Interviewer: The target is the PTS transporter subunit EIIB from Bacillota: MNDKELAKKIYDLVGGSENIDSAMYCATRLKVMVRDKSKVKIKEIENLPKVKGSFFNAGQYQIILGTGLVDKVYDEFAPLLKGSSSSGEPTTKKF

The starting design is a 92-residue minibinder: SEKREMKESLKAMLRYARRMKKRLRNANSKKGKQIRAILDSFEAEFIAFEERLDEAGDDEEAIEELMYEFGELVEDFEGFKEYAREARRRAN

Predicted complex (target, then binder):
């Protein structure tokens, strides 16, 4: 599974643009602020290739992808958020 | 200095993460393996962050930017520690 396919599956499994307030990443983790935690298909995300684990910190869902991968996945993930016409612009900054 | 304090905090968090990993080194459950992988991720971030602090040198603006990011890193690690405590309690 390439990085684009991985980003799209994560996007769909967290609930798509309807459930995403913002996204960012750090050195090893993709961080997705979600609106409704119950819509996140956690087990399916954790079973994706290259996903090492995940956890919630309050409403922020964090997905561990590791160094070298997370930035590539984020670059494919961020454009999917801009396809939403109903939400304000998500935060797409990286750290 | 602010930079020295962040480096000492990084060392403390790194030691904590390494102690947790030692407790989990024989964990065979899916949750235990995931917690260990998350700890590996935080260790890598602490090490990378220390390198960024070194690269910033005496640049006060760069150090101030890193201070904001450091606050988020600490909050993320504290949130993860709470998550891990909850997962451990449910296993027992």
């Amino acid at each position: 599974m390439n990085d684009k396919e991985l980003a799209k599956k994560i996007y769909d499994l967290v609930g798509g643009s309807e459930n995403i307030d913002s996204a960012m990443y750090c050195a090893t983790r993709l961080k997705v602020m979600v609106r409704d935690k119950s819509k996140v298909k956690i087990k399916e995300i954790e079973n994706l290739p290259k996903v090492k684990g995940s956890f919630f910190n309050a409403g922020q869902y964090q997905i561990i992808l590791g160094t070298g991968l997370v930035d590539k996945v984020y670059d494919e993930f961020a454009p999917l958020l801009k396809g939403s016409s109903s939400s304000g612009e998500p935060t797409t900054k990286k750290f | 200095s602010e930079k020295r304090e962040m480096k000492e905090s990084l060392k403390a968090m790194l030691r904590y993460a390494r102690r947790m990993k030692k407790r989990l080194r024989n964990a065979n459950s899916k949750k235990g393996k995931q917690i260990r992988a998350i700890l590996d991720s935080f260790e890598a971030e602490f090490i990378a962050f220390e390198e960024r602090l070194d690269e910033a040198g005496d640049d006060e603006e760069a150090i101030e930017e890193l201070m904001y990011e450091f606050g988020e890193l600490v909050e993320d690690f504290e949130g993860f520690k709470e998550y891990a405590r909850e997962a451990r309690r449910r296993a027992n």

Where do they meet?

Designer: All structures and outcomes here are computed, not measured. Binder helices 2 and 3 cover the target's strands and an adjoining loop. The binder's Ile38, Phe42, Phe80 and Tyr83 gather around target Phe55, while its Glu45 and Asp76 pair with target Arg29. Each step edits the template, meaning the best binder so far.

Interviewer: What happens with K30S and E72V?

Designer: The variant ranks about level, so the template stays. Binder Lys30's hydrogen bond to target Asn47 disappears, and position 72 trades a glancing contact with target Phe95 for one with target Lys31. That hydrogen bond appears dispensable.

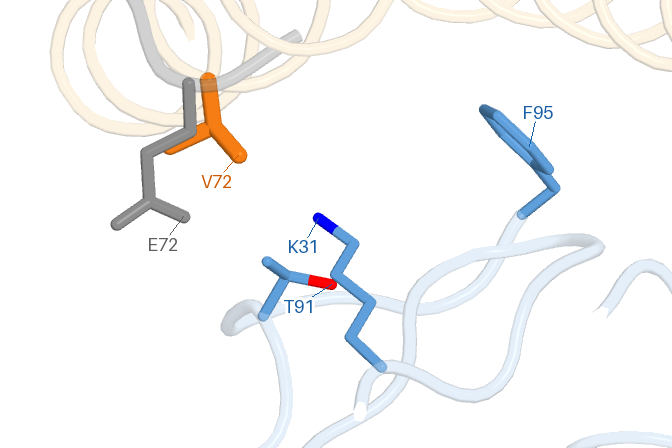
E72V near target Lys31, Thr91 and Phe95, with the old side chain gray, the new one orange and target residues blue. Each close-up shows one of several predicted models, with close polar atoms joined by dashes; the text follows the consensus of the predictions, so the two can differ.

Interviewer: And E69D with A87L?

Designer: Predicted affinity increases, and this becomes the template. The shorter binder Asp69 gives up packing against target Phe95, and position 87 has no lasting target contact before or after. The contacts don't explain the gain.

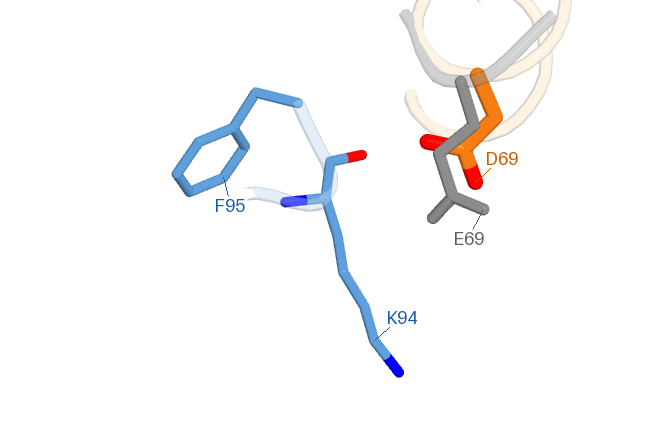
E69D beside target Lys94 and Phe95.

Interviewer: What about Y68I and D76W?

Designer: That scores far below the template and is dropped. Binder Tyr68 has no stable target contact, but Asp76 forms salt bridges with target Arg29 and Lys31 and a hydrogen bond with target Gln62. The variant has no reliably modelled complex. Bulky, neutral tryptophan probably suits that basic patch poorly.

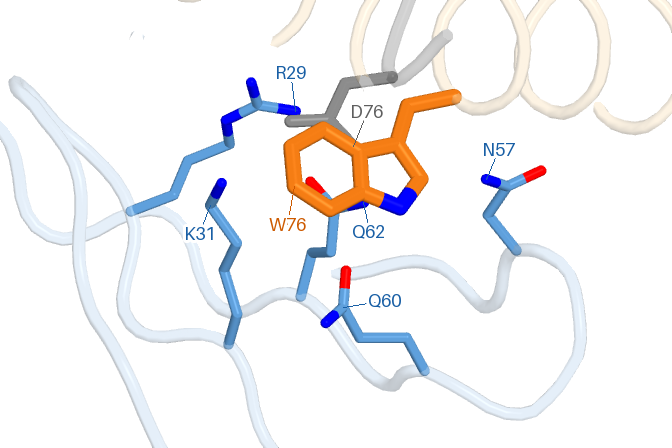
D76W with target Arg29, Lys31, Asn57, Gln60 and Gln62.

Interviewer: How do K31Q and Y68A fare?

Designer: They rank lower and aren't kept. Binder Lys31's salt bridge to target Glu46 goes, although the binder's Phe49, Arg52 and Asp69 gain contact with target Phe95. Position 68 stays off the target. The cost could be the lost charge pair or altered packing within the binder.

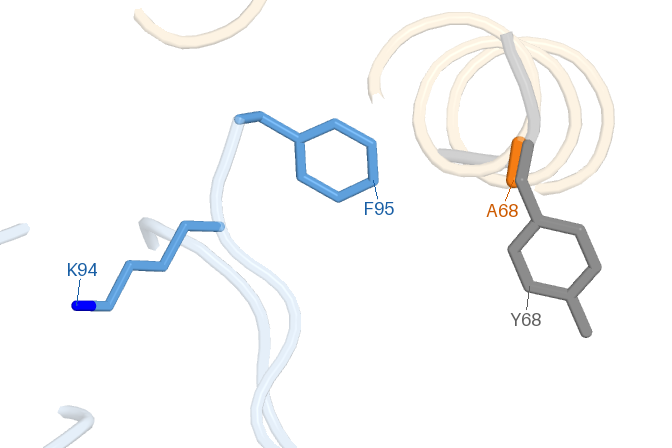
Y68A near target Lys94 and Phe95.

Interviewer: Y68F with Y83L?

Designer: This variant is predicted to bind more weakly, so the template holds. Binder Leu83 still lies against target Phe55 and Phe68 makes no lasting contact, but binder Gln34 stops packing against target Glu46. An aromatic ring at 83 may fit better than leucine.

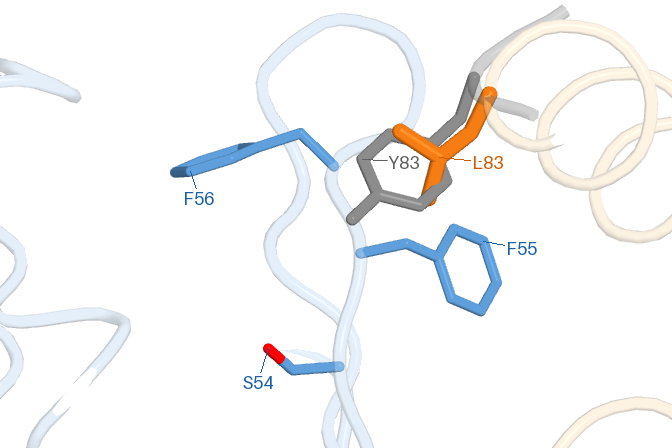
Y83L with target Ser54, Phe55 and Phe56.

Interviewer: What do Q34L and A44Y do?

Designer: They are predicted to boost binding, and both are carried forward. Binder Tyr44 reaches target Thr28 and Thr67, which alanine doesn't. Binder Leu34 still rests on target Glu46, without glutamine's hydrogen bond or its contact with target Gly53.

Elsewhere, the binder's Phe49 and Arg52 meet target Phe95 and its Tyr83 meets target Phe56, while its Lys31 salt bridge and Glu45's packing on target Thr28 go. Added surface coverage plausibly outweighs those losses, though neither edit is isolated.

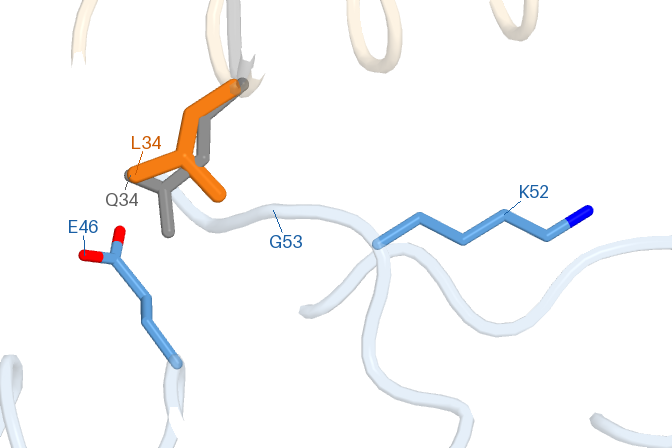
Q34L beside target Glu46, Lys52 and Gly53.

Interviewer: And F42E with F80V?

Designer: Predicted affinity decreases, and the template stands. Binder Phe42's packing against target Arg29 and Phe55 gives way to a salt bridge with that arginine, and Val80 only grazes the target Phe55 that Phe80 covers. Contacts also shift along helix 2. The new charge pair apparently can't make up for the missing rings.

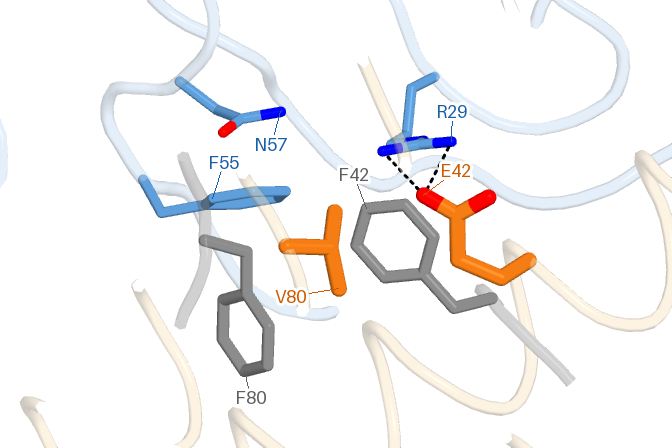
F42E and F80V with target Arg29, Phe55 and Asn57.

Interviewer: What about D76A and F80M?

Designer: They rank far lower and are discarded. No dependable binding arrangement emerges. Alanine can't supply binder Asp76's salt bridges, and methionine replaces a ring lying on target Phe55. As with D76W, the lost carboxylate is a likely cause, but either edit could contribute.

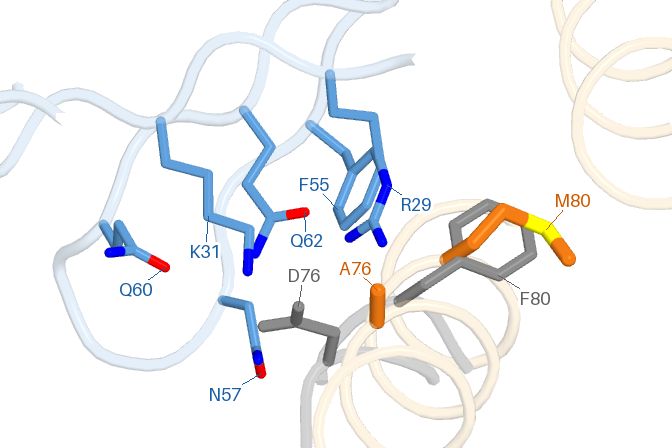
D76A and F80M with target Arg29, Lys31, Phe55, Asn57, Gln60 and Gln62.

Interviewer: G79F with F80V?

Designer: Predicted affinity decreases sharply, so neither stays. Binder Phe79 presses against target Asn57, which glycine only skims, and Val80 retains contact with target Phe55. Binder Asp76 gains a hydrogen bond to target Asn57, but binder Leu34 and Tyr83 lose target Glu46 and Phe56, respectively. Moving the bulk from 80 to 79 may change how the helices sit.

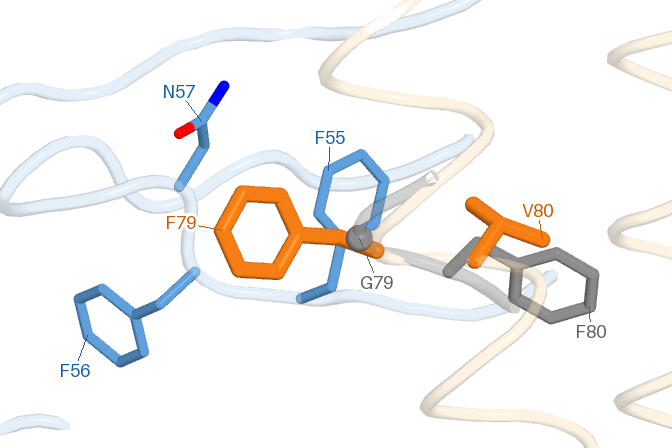
G79F and F80V near target Phe55, Phe56 and Asn57, with the old binder laid onto the new pose.

Interviewer: How does the step with F49L and E75S go?

Designer: It scores above the template and replaces it. Binder Leu49 lets go of target Phe95. Binder Ser75 keeps a backbone hydrogen bond to target Asn57 and adds a side-chain one, and binder Asp76 now bonds there too. The binder's Ser41 also gains a hydrogen bond to target Arg29, and its Glu45 reaches target Cys26. This richer polar network may explain the pair's gain.

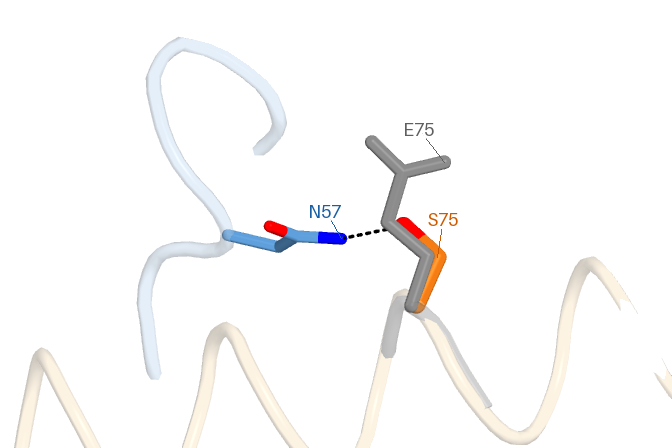
E75S beside target Asn57.

Interviewer: Y44Q and D69E?

Designer: Together they are predicted to diminish binding, and aren't adopted. Binder Gln44 only brushes target Thr28 and Thr67, while Glu69 regains target Phe95. Losing tyrosine's broad ring probably matters, but D69E also reverses part of an earlier favorable step.

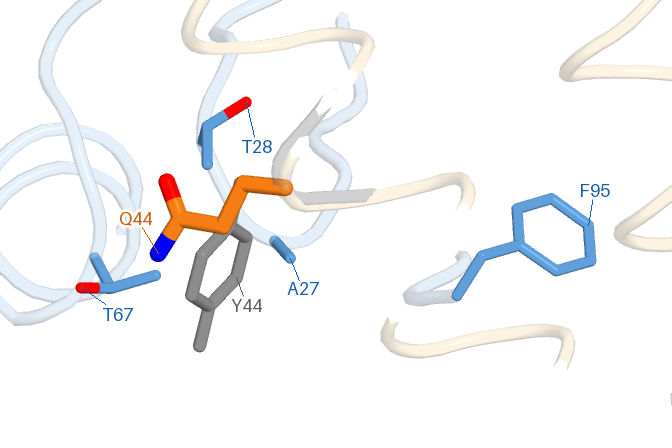
Y44Q with target Ala27, Thr28, Thr67 and Phe95.

Interviewer: What comes of R23E and I38V?

Designer: Predicted affinity is about unchanged, and the template remains. Binder position 23, on helix 1, has no stable target contact either way. Binder Val38 keeps isoleucine's contacts with target Phe55 and Ile64 and adds target Gly53. Binder Glu45 loses its hold on target Cys26 and the Thr28 backbone, with no evident net cost.

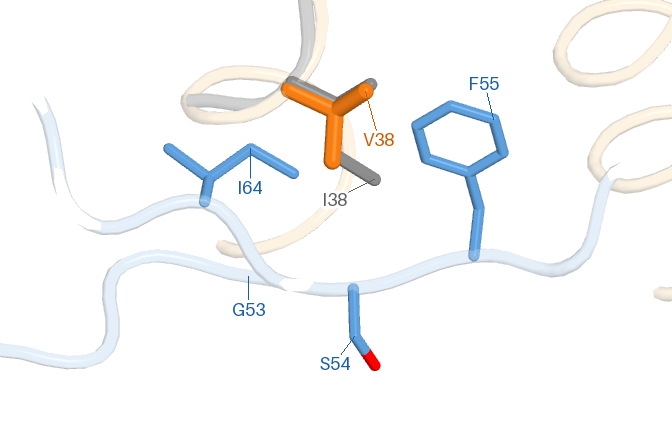
I38V with target Gly53, Ser54, Phe55 and Ile64.

Interviewer: And I38V with E55A?

Designer: That scores about even, so it isn't carried forward. Binder Val38 makes the same contacts again, and binder position 55 stays off the target. Both steps suggest that a smaller branched hydrophobic residue serves at 38.

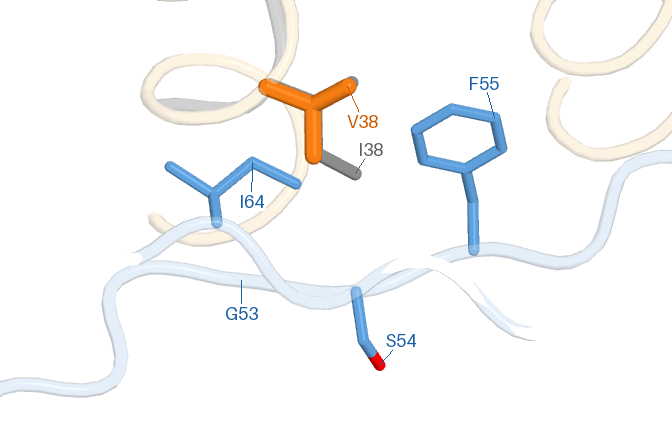
I38V against target Gly53, Ser54, Phe55 and Ile64.

Interviewer: What about S41T and E45G?

Designer: The variant is predicted to bind much more weakly and is set aside. Binder Thr41 keeps the hydrogen bond to target Arg29 but only packs against target Thr28. Binder Gly45 loses glutamate's salt bridge to that arginine and its whole grip on the target's Cys26–Thr28 loop. That seems the larger loss, and glycine may also loosen the helix.

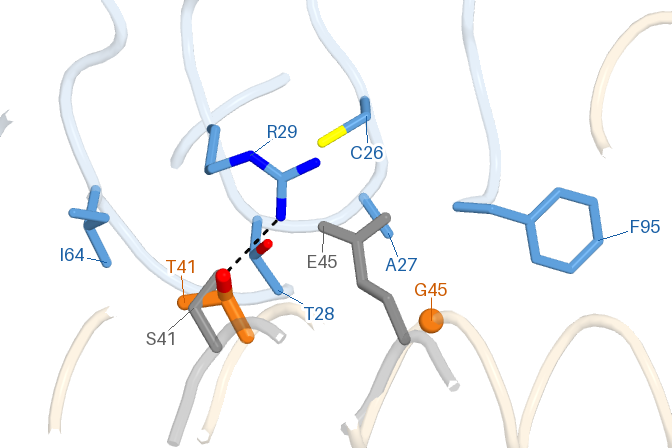
S41T and E45G with target Cys26, Ala27, Thr28, Arg29, Ile64 and Phe95.

Interviewer: I38Q with R52M?

Designer: They score far below the template, which stays. Binder Met52 contacts target Phe95 as arginine does. Binder Gln38 touches target Gly53 and Ile64 but leaves Phe55, and binder Ser41 loses target Arg29 and Ile64. Since valine is tolerated, a polar amide in this hydrophobic patch is the likelier problem.

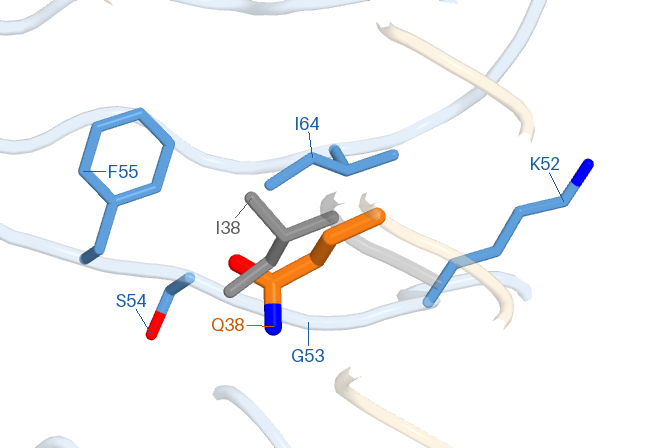
I38Q with target Lys52, Gly53, Ser54, Phe55 and Ile64.

Interviewer: How about E45K and S75N?

Designer: Predicted affinity decreases steeply, and both are dropped. The variant can't be placed with confidence, so its contacts are unknown. Lysine would put a positive charge where binder Glu45 pairs with target Arg29, suggesting repulsion. Binder Ser75's bonding to target Asn57 might suffer too.

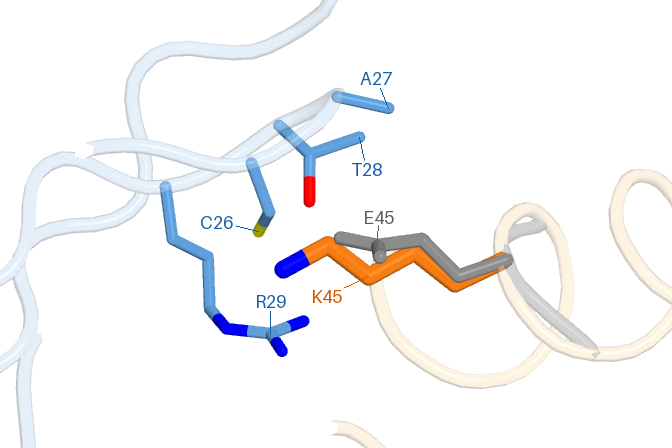
E45K near target Cys26, Ala27, Thr28 and Arg29, with the variant laid onto the earlier design's pose.

Interviewer: And E45R with Y83F?

Designer: They rank far below the template and aren't kept. Again, there is no trustworthy model of the complex. Binder Phe83 preserves the ring that tyrosine lays against target Phe55 and Phe56, so charge reversal beside target Arg29 is the stronger suspect.

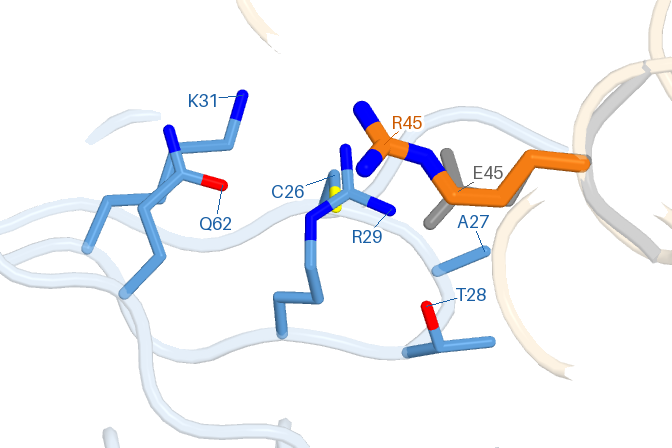
E45R near target Cys26, Ala27, Thr28, Arg29, Lys31 and Gln62, with the variant laid onto the earlier design's pose.

Interviewer: What do E45D and D69Y give?

Designer: The ranking is about the same, leaving the template in place. Binder Asp45 loses the loop contacts but keeps the salt bridge to target Arg29 and touches target Phe95. Binder Tyr69, unlike aspartate, lies along target Lys93, Lys94 and Phe95. Negative charge may be the main need at 45, though the new packing could mask a loss.

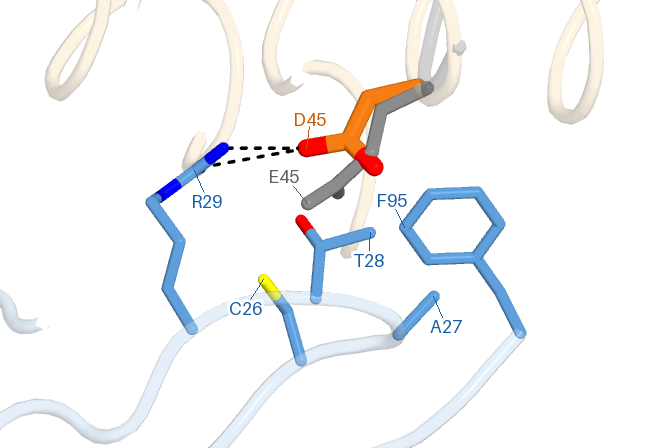
E45D with target Cys26, Ala27, Thr28, Arg29 and Phe95.

Interviewer: S41N with S75Q?

Designer: They are predicted to diminish binding, so neither is retained. Binder Asn41 keeps serine's contacts, but Gln75 loses the hydrogen bonds to target Asn57. Binder Ala37 also parts from target Lys52, and binder Glu45 from target Cys26 and Ala27. Larger side chains may fit these close polar contacts less well.

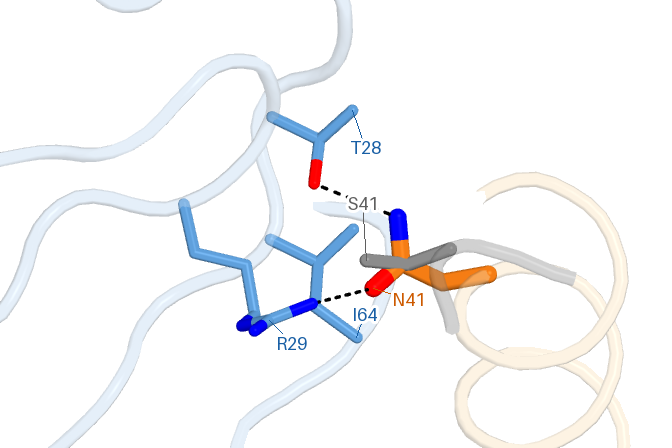
S41N with target Thr28, Arg29 and Ile64.

Interviewer: Which design is best overall?

Designer: The template carrying Q34L, A44Y, F49L, E69D, E75S and A87L. It ranks far higher than the start, with a confidently modelled interface: SEKREMKESLKAMLRYARRMKKRLRNANSKKGKLIRAILDSFEYEFIALEERLDEAGDDEEAIEELMYDFGELVSDFEGFKEYARELRRRAN

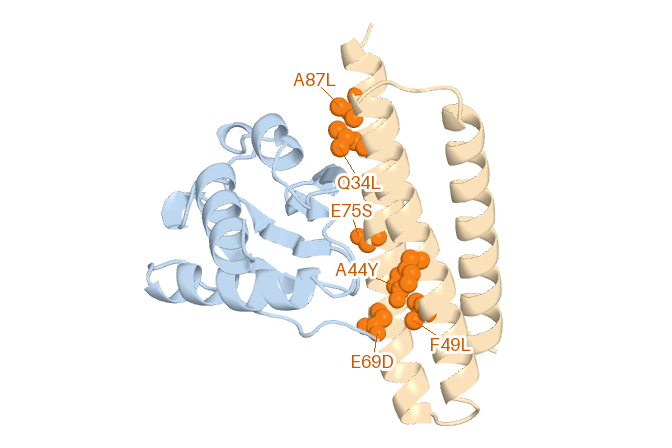
The final complex, with the target pale blue, the binder pale orange and side chains that differ from the start as orange spheres.

Interviewer: What does this target want from a binder?

Designer: The predictions favor acids at binder positions 45 and 76, both facing target Arg29, with 76 also reaching target Lys31. Around target Phe55, they favor isoleucine or valine at 38 and aromatic rings at 42, 80 and 83. They also favor tyrosine at 44, over target Thr28 and Thr67, and small hydrogen-bonding serines at 41, for target Thr28 and Arg29, and at 75, for target Asn57.

Because the edits come in pairs, each preference is an inference. The predictions argue most strongly against removing either acid, reversing the charge at 45, making 38 polar, or adding bulk at 79 while shrinking 80.